# A minibinder at a helical patch of a Balneolaceae aldolase

One leucine on a target helix sits at the center of this site, ringed by side chains from two binder helices and the loop between them. The target is the bifunctional 4-hydroxy-2-oxoglutarate aldolase/2-dehydro-3-deoxy-phosphogluconate aldolase from Balneolaceae, and the binder is a 94-residue miniprotein.

Target sequence: MNRTSILTAIEREKAIAVLRLPDPDLFFPVAEALYKGGVMVLELTMTTPNAVDLIKEASQSFPEEMIIGVGSVMDSKTAVAAIRAGAEFVVSPVIKPDVIAQTVLQSKVMMAGAFTPTEIDYARQLGSDIVKVFPANITGMEFFKAVLAPMPDLKLMPTGGVTLTNGAEWIRAGACAVGVGSALVSAEDLKNRDYKAIEKKARLLMSGLKG

Starting binder: SSLLEEEQFEFIKIIKNTLSEIIEAEDDDDDDDFELEQDSILRVFENYQFQGKHFGMSDEFMELLSDIIDAAENGEDIDDYLDDLDEFLDDRER

Backbone model:
């Protein structure tokens, strides 16, 4: 897979579903609900049981337009294992130089977490393709405008505080895409196995972003 | 400085791991399942040049990075550079 094509697809889709699942059996029903709702880019966190095996199965069975990546990656061994299983992108919650280096070496999209302008610039210089700003509800949208003014080539993605309805505002503030977690896939919907609610939420999110 | 800071030491270890991964990929007999792209190899080492300047690495170390980039661009053997990196790590432990 071409790294540039994956990066372009992420920016075109504008949203990444961040999945922290308590039970691996939830993954494919949740992924199907998101797909039916129009969310094509999924980040499966390493805090999910059997995450690497789920990524392998996803890479073999997902529709061609779907993209699977791995999140909450804290070391290079994990990054390589997930990439070998078929992850198209790697997300670390903080700057991990070894994770970034291995992801770059393996020609996959890198998304490092950062909060301050210095950390954001440093993550990019290490090789991060997108910098995930977390928690973005604390920085606000004006922070994105302010950081991008002197560094307009940065690709920033908010995580934390992205709702089903404010995604377009984040994009107008300069985000290249948005990361959406519990607003899209809630603990209540997972407990109740309410996949129709997840599909409906995905449709709401995507209508605002692409509409 | 001839003595490494903690960040400089960890940086050299990361570079050493990257070289090891590249060497292991090159030893794989025609196995297309694990193939590293030359552009990715060059990109990661160019990022290391930026990081090396940021960490204030010595001119000698920065020349080593340039030599590795040149060898990789020309398809030359990079195995000997592991020993060169180990020499920098050994200076920390004195």
């Amino acid at each position: 897979m071409n790294r540039t094509s994956i990066l372009t697809a992420i920016e075109r889709e504008k949203a990444i579903a961040v999945l922290r699942l308590p039970d691996p059996d939830l993954f494919f029903p949740v992924a199907e609900a998101l797909y039916k709702g129009g969310v094509m880019v999924l980040e499966l966190t390493m805090t999910t049981p059997n995450a690497v095996d789920l990524i392998k199965e996803a890479s073999q069975s997902f529709p061609e337009e779907m993209i699977i990546g791995v999140g909450s990656v804290m070391d290079s061994k994990t990054a390589v294992a997930a990439i070998r299983a078929g992850a198209e992108f790697v997300v670390s919650p903080v700057i991990k130089p070894d994770v970034i280096a291995q992801t770059v070496l393996q020609s996959k999209v890198m998304m490092a977490g950062a909060f301050t302008p210095t950390e954001i610039d440093y993550a990019r210089q290490l090789g991060s393709d997108i910098v995930k700003v977390f928690p973005a509800n604390i920085t606000g949208m004006e922070f994105f405008k302010a950081v991008l003014a002197p560094m307009p080539d940065l690709k920033l993605m908010p995580t934390g505080g992205v709702t089903l309805t404010n995604g377009a505002e984040w994009i107008r503030a300069g985000a290249c895409a948005v990361g959406v977690g519990s607003a899209l896939v809630s603990a209540e919907d997972l407990k109740n196995r309410d996949y129709k609610a997840i599909e409906k939420k995905a449709r709401l999110l995507m209508s605002g972003l692409k509409g | 400085s001839s003595l490494l800071e903690e960040e400089q030491f960890e940086f050299i270890k990361i570079i050493k791991n990257t070289l090891s991964e590249i060497i292991e990929a090159e030893d794989d007999d025609d196995d297309d399942d694990f193939e590293l792209e030359q552009d990715s190899i060059l990109r990661v080492f160019e990022n290391y040049q930026f990081q090396g300047k940021h960490f204030g690495m010595s001119d000698e170390f920065m020349e080593l990075l340039s030599d590795i980039i040149d060898a990789a661009e020309n398809g030359e053997d990079i195995d000997d550079y592991l020993d060169d990196l180990d020499e920098f790590l050994d200076d920390r432990e004195r």

The leucine is the target's L105, contacted at the outset by binder residues T18, I22, L36 and S40. The binder's second helix continues past the target's V104 and A101 toward L126, Q125 and Y122. Every structure and outcome described here is computed, with predicted complexes judged at their interface, and nothing is measured. Each variant mutates the incumbent, the best binder so far, and is compared with it.

## The rim around L105

The first variant carries E21Q, in the binder's first helix, where the glutamate only grazes the target's Q102 and L105. Predicted binding is essentially unchanged. The glutamine forms a hydrogen bond to Q102, but such a bond may be worth little at a rim where water competes for it. The starting design remains the incumbent.

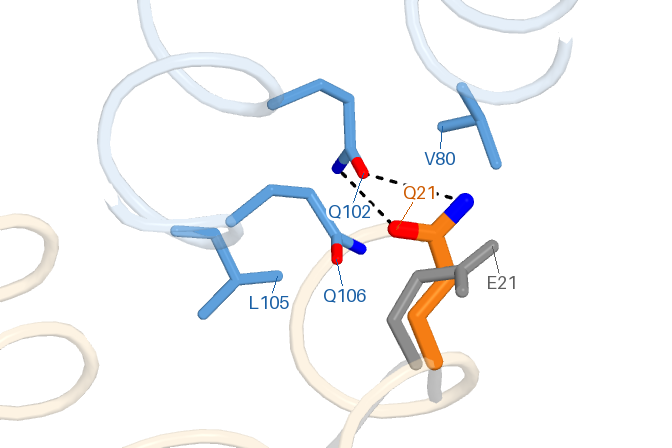
E21Q beside target Q102 and L105, with the old side chain gray, the new one orange and target residues blue. The close-ups each come from a single predicted structure, whose polar contacts are dashed; the text follows the consensus of the predictions, so the two can differ.

Next, E21P at the same position is paired with E37L, which replaces a loop glutamate hydrogen-bonded to the target's S107. This variant underperforms badly in silico and is dropped. The model finds no reliable placement for it. Proline can disrupt a helix and leucine cannot make the bond to S107, so either mutation could be responsible.

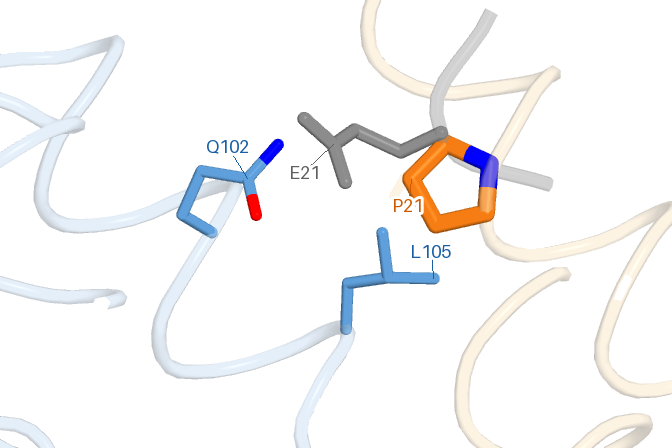
E21P with target Q102 and L105.

L36F enlarges a binder loop leucine that rests against the target's L105. The mutation is predicted to diminish binding and is not kept. The ring still meets L105, and new contacts appear from binder E21 to target Q102 and from binder F50 to target Y122. However, binder I14 leaves the target's P97 and binder E37 loses its bond to S107, suggesting that the extra bulk shifts the binder.

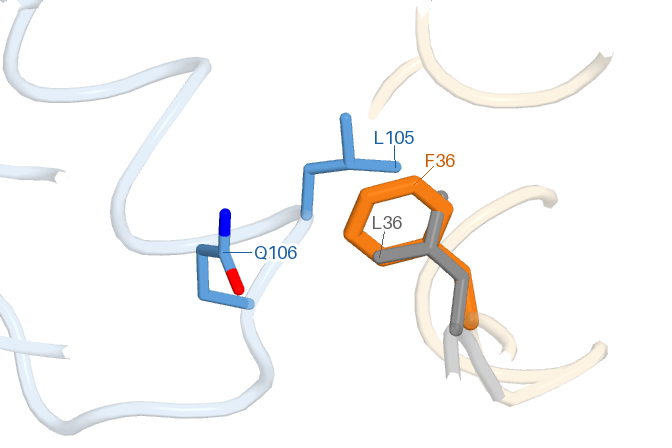
L36F with target L105 and Q106.

## The second helix and the loop before it

F50W changes a phenylalanine on the binder's second helix that lies against the target's Q125. The result is a large predicted gain, and this variant becomes the incumbent. Tryptophan keeps the contact with Q125, adds a hydrogen bond to it and reaches the target's Y122. The indole probably suits this spot because it offers both a broad face for packing and an NH donor, which phenylalanine lacks.

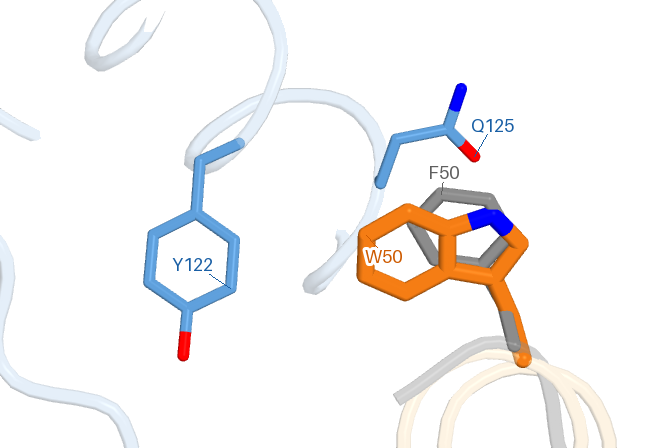
F50W with target Y122 and Q125.

L36F is then tried in the W50 background, where the leucine touches the target's L105 and Q106. By the model, the variant is less likely to bind, and it is set aside. Phenylalanine retains those neighbors, but binder V44 parts from target V104 and W50 loses its bond to Q125. In both backgrounds, the ring appears to fit locally at the expense of contacts farther away.

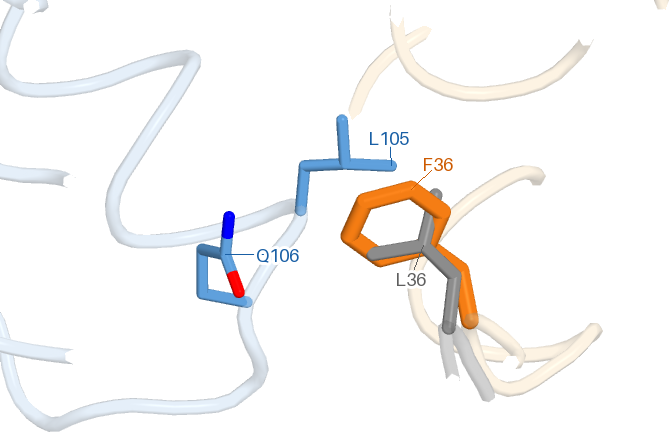
L36F in the W50 background, with target L105 and Q106.

N47R replaces a second-helix asparagine that nestles against the target's L126 and hydrogen-bonds to its backbone. A large predicted loss follows, so N47 stays. Arginine lies along L126 and G127 without making the backbone bond, and the link from binder W50 to target Q125 also disappears. A short, neutral amide seems to match the distance to this backbone better than a long, charged chain.

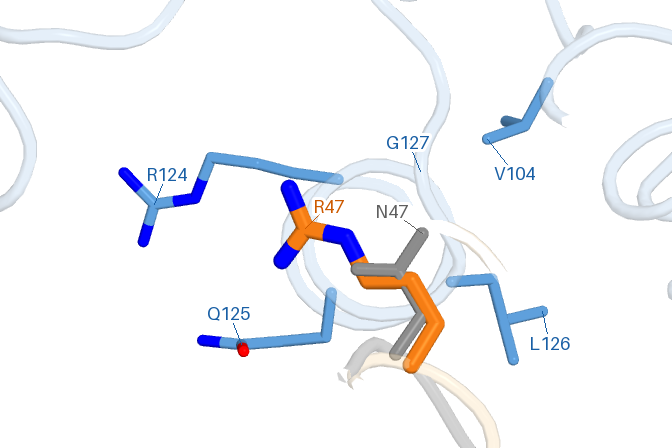
N47R with target V104, Q125, L126 and G127.

The next variant combines F34R and W50F. The binder's loop residue F34 leans on the target's R84 and Q106, while W50 engages Y122 and Q125. The pair is predicted to diminish binding sharply and is discarded. R34 still touches R84 but brings like charges together, F50 keeps only its packing with Q125, and binder I14 slips off target P97. Undoing F50W plausibly explains much of the loss, leaving the cost of R34 uncertain.

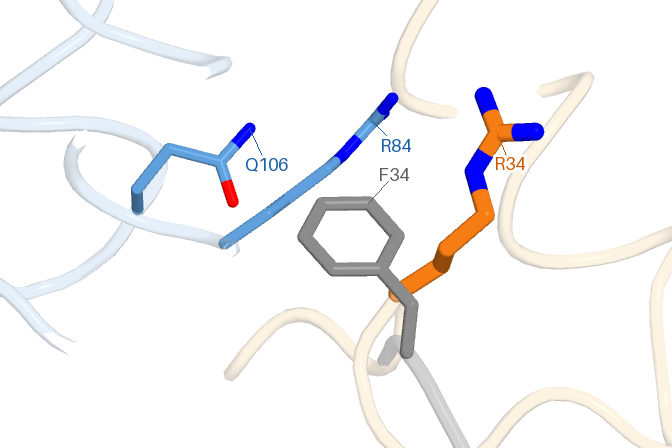
F34R with target R84 and Q106.

## Around R84, Q106 and S107

E21Q is now made in the W50 incumbent, whose glutamate brushes the target's R84, Q102, L105 and Q106. The variant performs about equally in silico, and the incumbent stands. Glutamine bonds to Q102 and settles against L105, yet these added contacts bring no evident benefit.

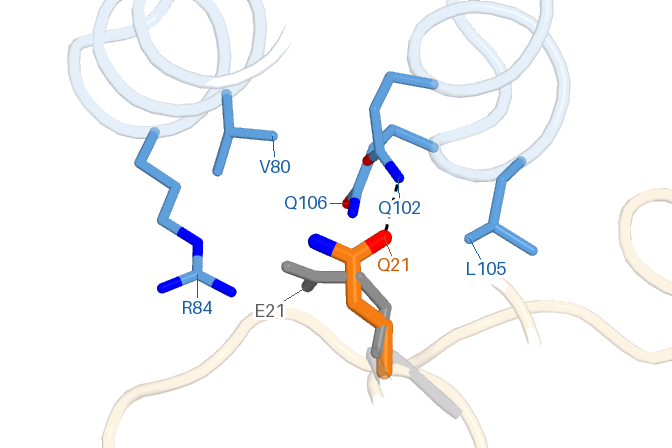
E21Q with target R84, Q102, L105 and Q106.

F34L and L36R together alter the binder loop, where F34 meets the target's R84 and Q106, and L36 meets L105 and Q106. The model rates this variant far less likely to bind, and it goes no further. No dependable complex emerges. Placing a charge against the nonpolar L105 is a plausible problem, although the smaller residue at 34 may contribute.

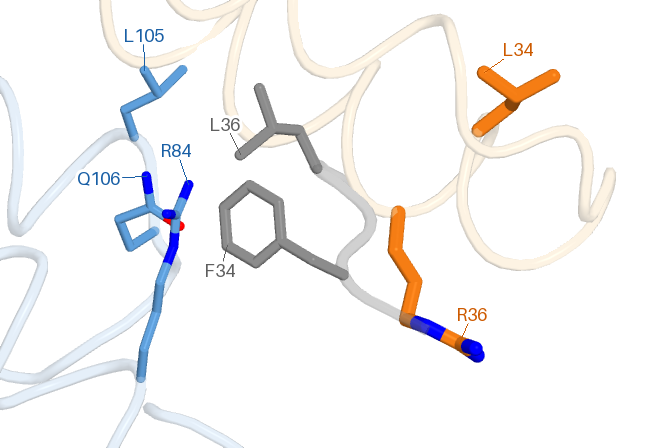
L36R and F34L laid onto the incumbent's pose, with target R84, L105 and Q106.

Another variant pairs F34L with E37K, changing the ring beside the target's R84 and Q106 and the glutamate bonded to S107. It underperforms in silico and is not retained. L34 reaches only R84, K37 scarcely meets S107, and binder W50 loses its bond to Q125. Reduced packing and the missing bonds could each matter. Since F34L yields a modelled complex here, it is unlikely to explain the previous result alone.

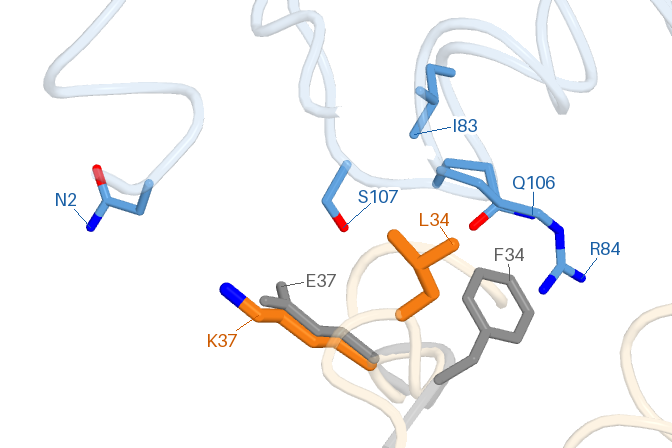
F34L and E37K with target R84, Q106 and S107.

## Along the two helices

F55M changes a second-helix residue that makes only glancing contact with the target's Y122. There is no appreciable predicted gain or loss, and F55 stays. Methionine has no consistent contact with the target, which suggests that this position is peripheral.

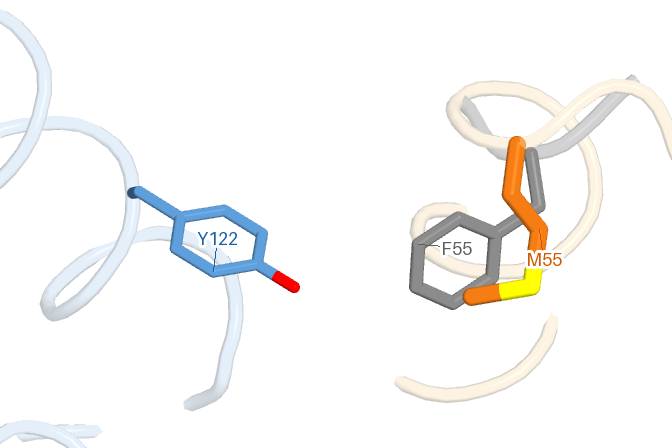
F55M with target Y122.

S40F and R43E come next, both on the second helix. The serine touches the target's L105 and bonds to S107, while the arginine lies against V104, near the like-charged R3. The predicted loss is large, and neither mutation is kept. The model cannot dock the variant with confidence. Phenylalanine may crowd the serine's small space, and glutamate may be repelled by the target's D129, which pairs with R43 in the starting design. The two effects cannot be separated.

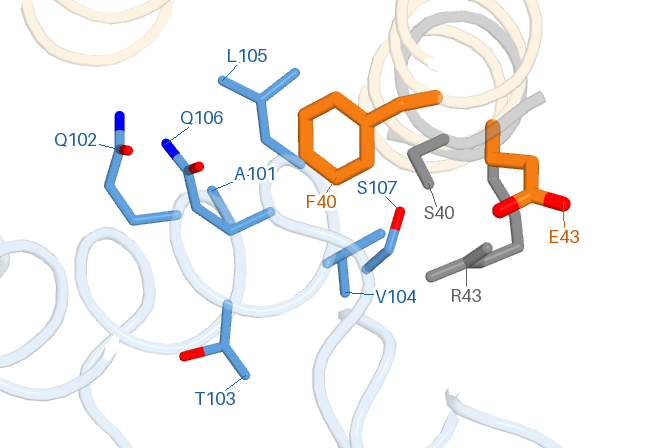
R43E and S40F laid onto the incumbent's pose, with target V104, L105 and S107.

E21T is combined with Y48F. Binder E21 skims the target's R84, Q102, L105 and Q106, and Y48 sits against A101. This variant outperforms the incumbent in silico and takes its place. T21 bonds to Q102 and contacts L105, while F48 stays on A101. Q21 makes the same contacts to no advantage, so contacts alone do not explain the gain. Threonine's compact shape or the removal of a hydroxyl near nonpolar A101 could help, but neither mutation is tested alone.

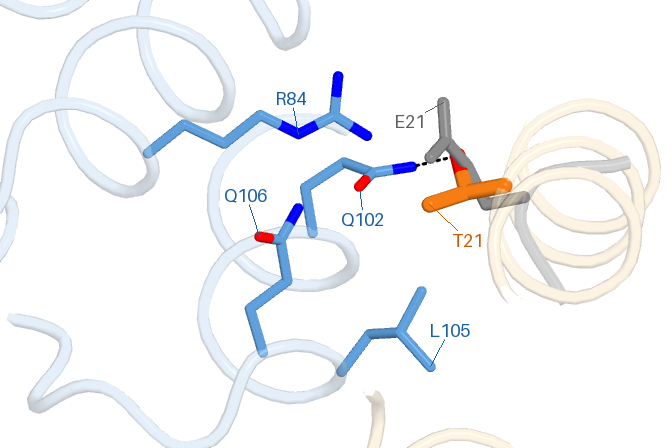
E21T with target R84, Q102, L105 and Q106.

L36Q and N47D alter the binder leucine beside the target's L105 and Q106 and the asparagine bonded to the backbone of L126. Together they are predicted to diminish binding greatly, and the incumbent holds. No credible binding arrangement is found. Glutamine makes a greasy contact polar, and aspartate lacks the amide donor that a backbone carbonyl would need, so either could be at fault.

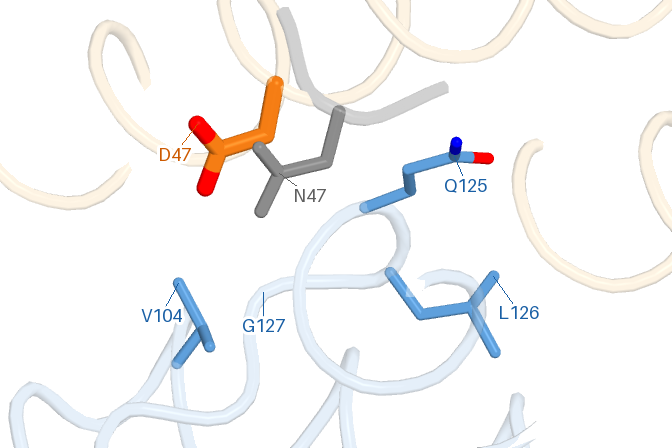
N47D with target V104, Q125, L126 and G127.

D31P changes a binder loop residue with no lasting target contact, and the accompanying S40A trims the serine that touches the target's L105 and bonds to S107. By the model, this variant is about as likely to bind as the incumbent, which is retained. P31 stays clear of the target. A40 keeps L105 but gives up the bond, and binder R43 leaves target V104. Unless proline compensates, small size seems to matter more at position 40 than the hydroxyl does.

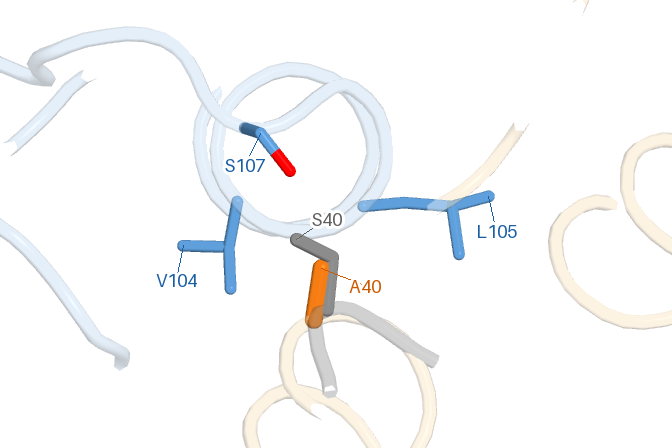
S40A with target V104, L105 and S107.

## What the site asks of a binder

The best design carries E21T, Y48F and F50W. It far outperforms the starting binder in silico, and its interface is predicted with confidence.

Final binder: SSLLEEEQFEFIKIIKNTLSTIIEAEDDDDDDDFELEQDSILRVFENFQWQGKHFGMSDEFMELLSDIIDAAENGEDIDDYLDDLDEFLDDRER

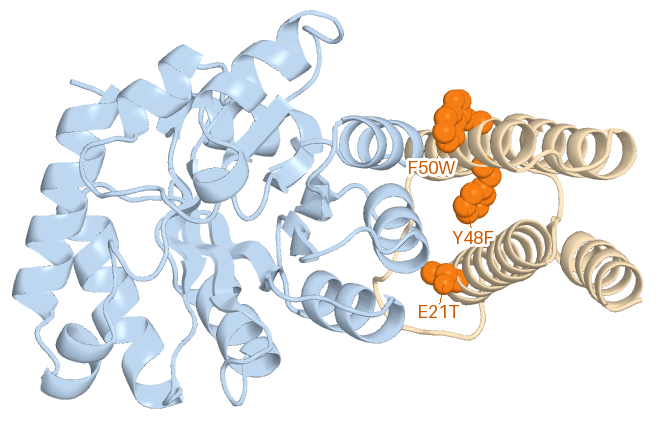
The final complex, with the target pale blue, the binder pale orange and side chains that differ from the start as orange spheres.

The predictions favor a close-fitting, uncharged collar around the target's L105, formed by binder T18, T21, I22, L36 and a small residue at 40. On the second helix they most clearly favor tryptophan at 50, spanning the target's Y122 and Q125, and asparagine at 47, bonded to the backbone of L126. Binder V44 and F48 cover the target's A101, and I14 rests on P97 and D98, although 14 and 44 are never varied.

Evidence from paired mutations more tentatively supports keeping binder F34 against target R84, E37 at S107 and R43 near D129. Binder positions 31 and 55 appear tolerant. The model disfavors phenylalanine at 36 and arginine at 47. Proline in the first helix, polar residues at 36, aspartate at 47, bulk at 40 and a positive charge beside the target's R84 also look best avoided, though each appears only alongside another mutation.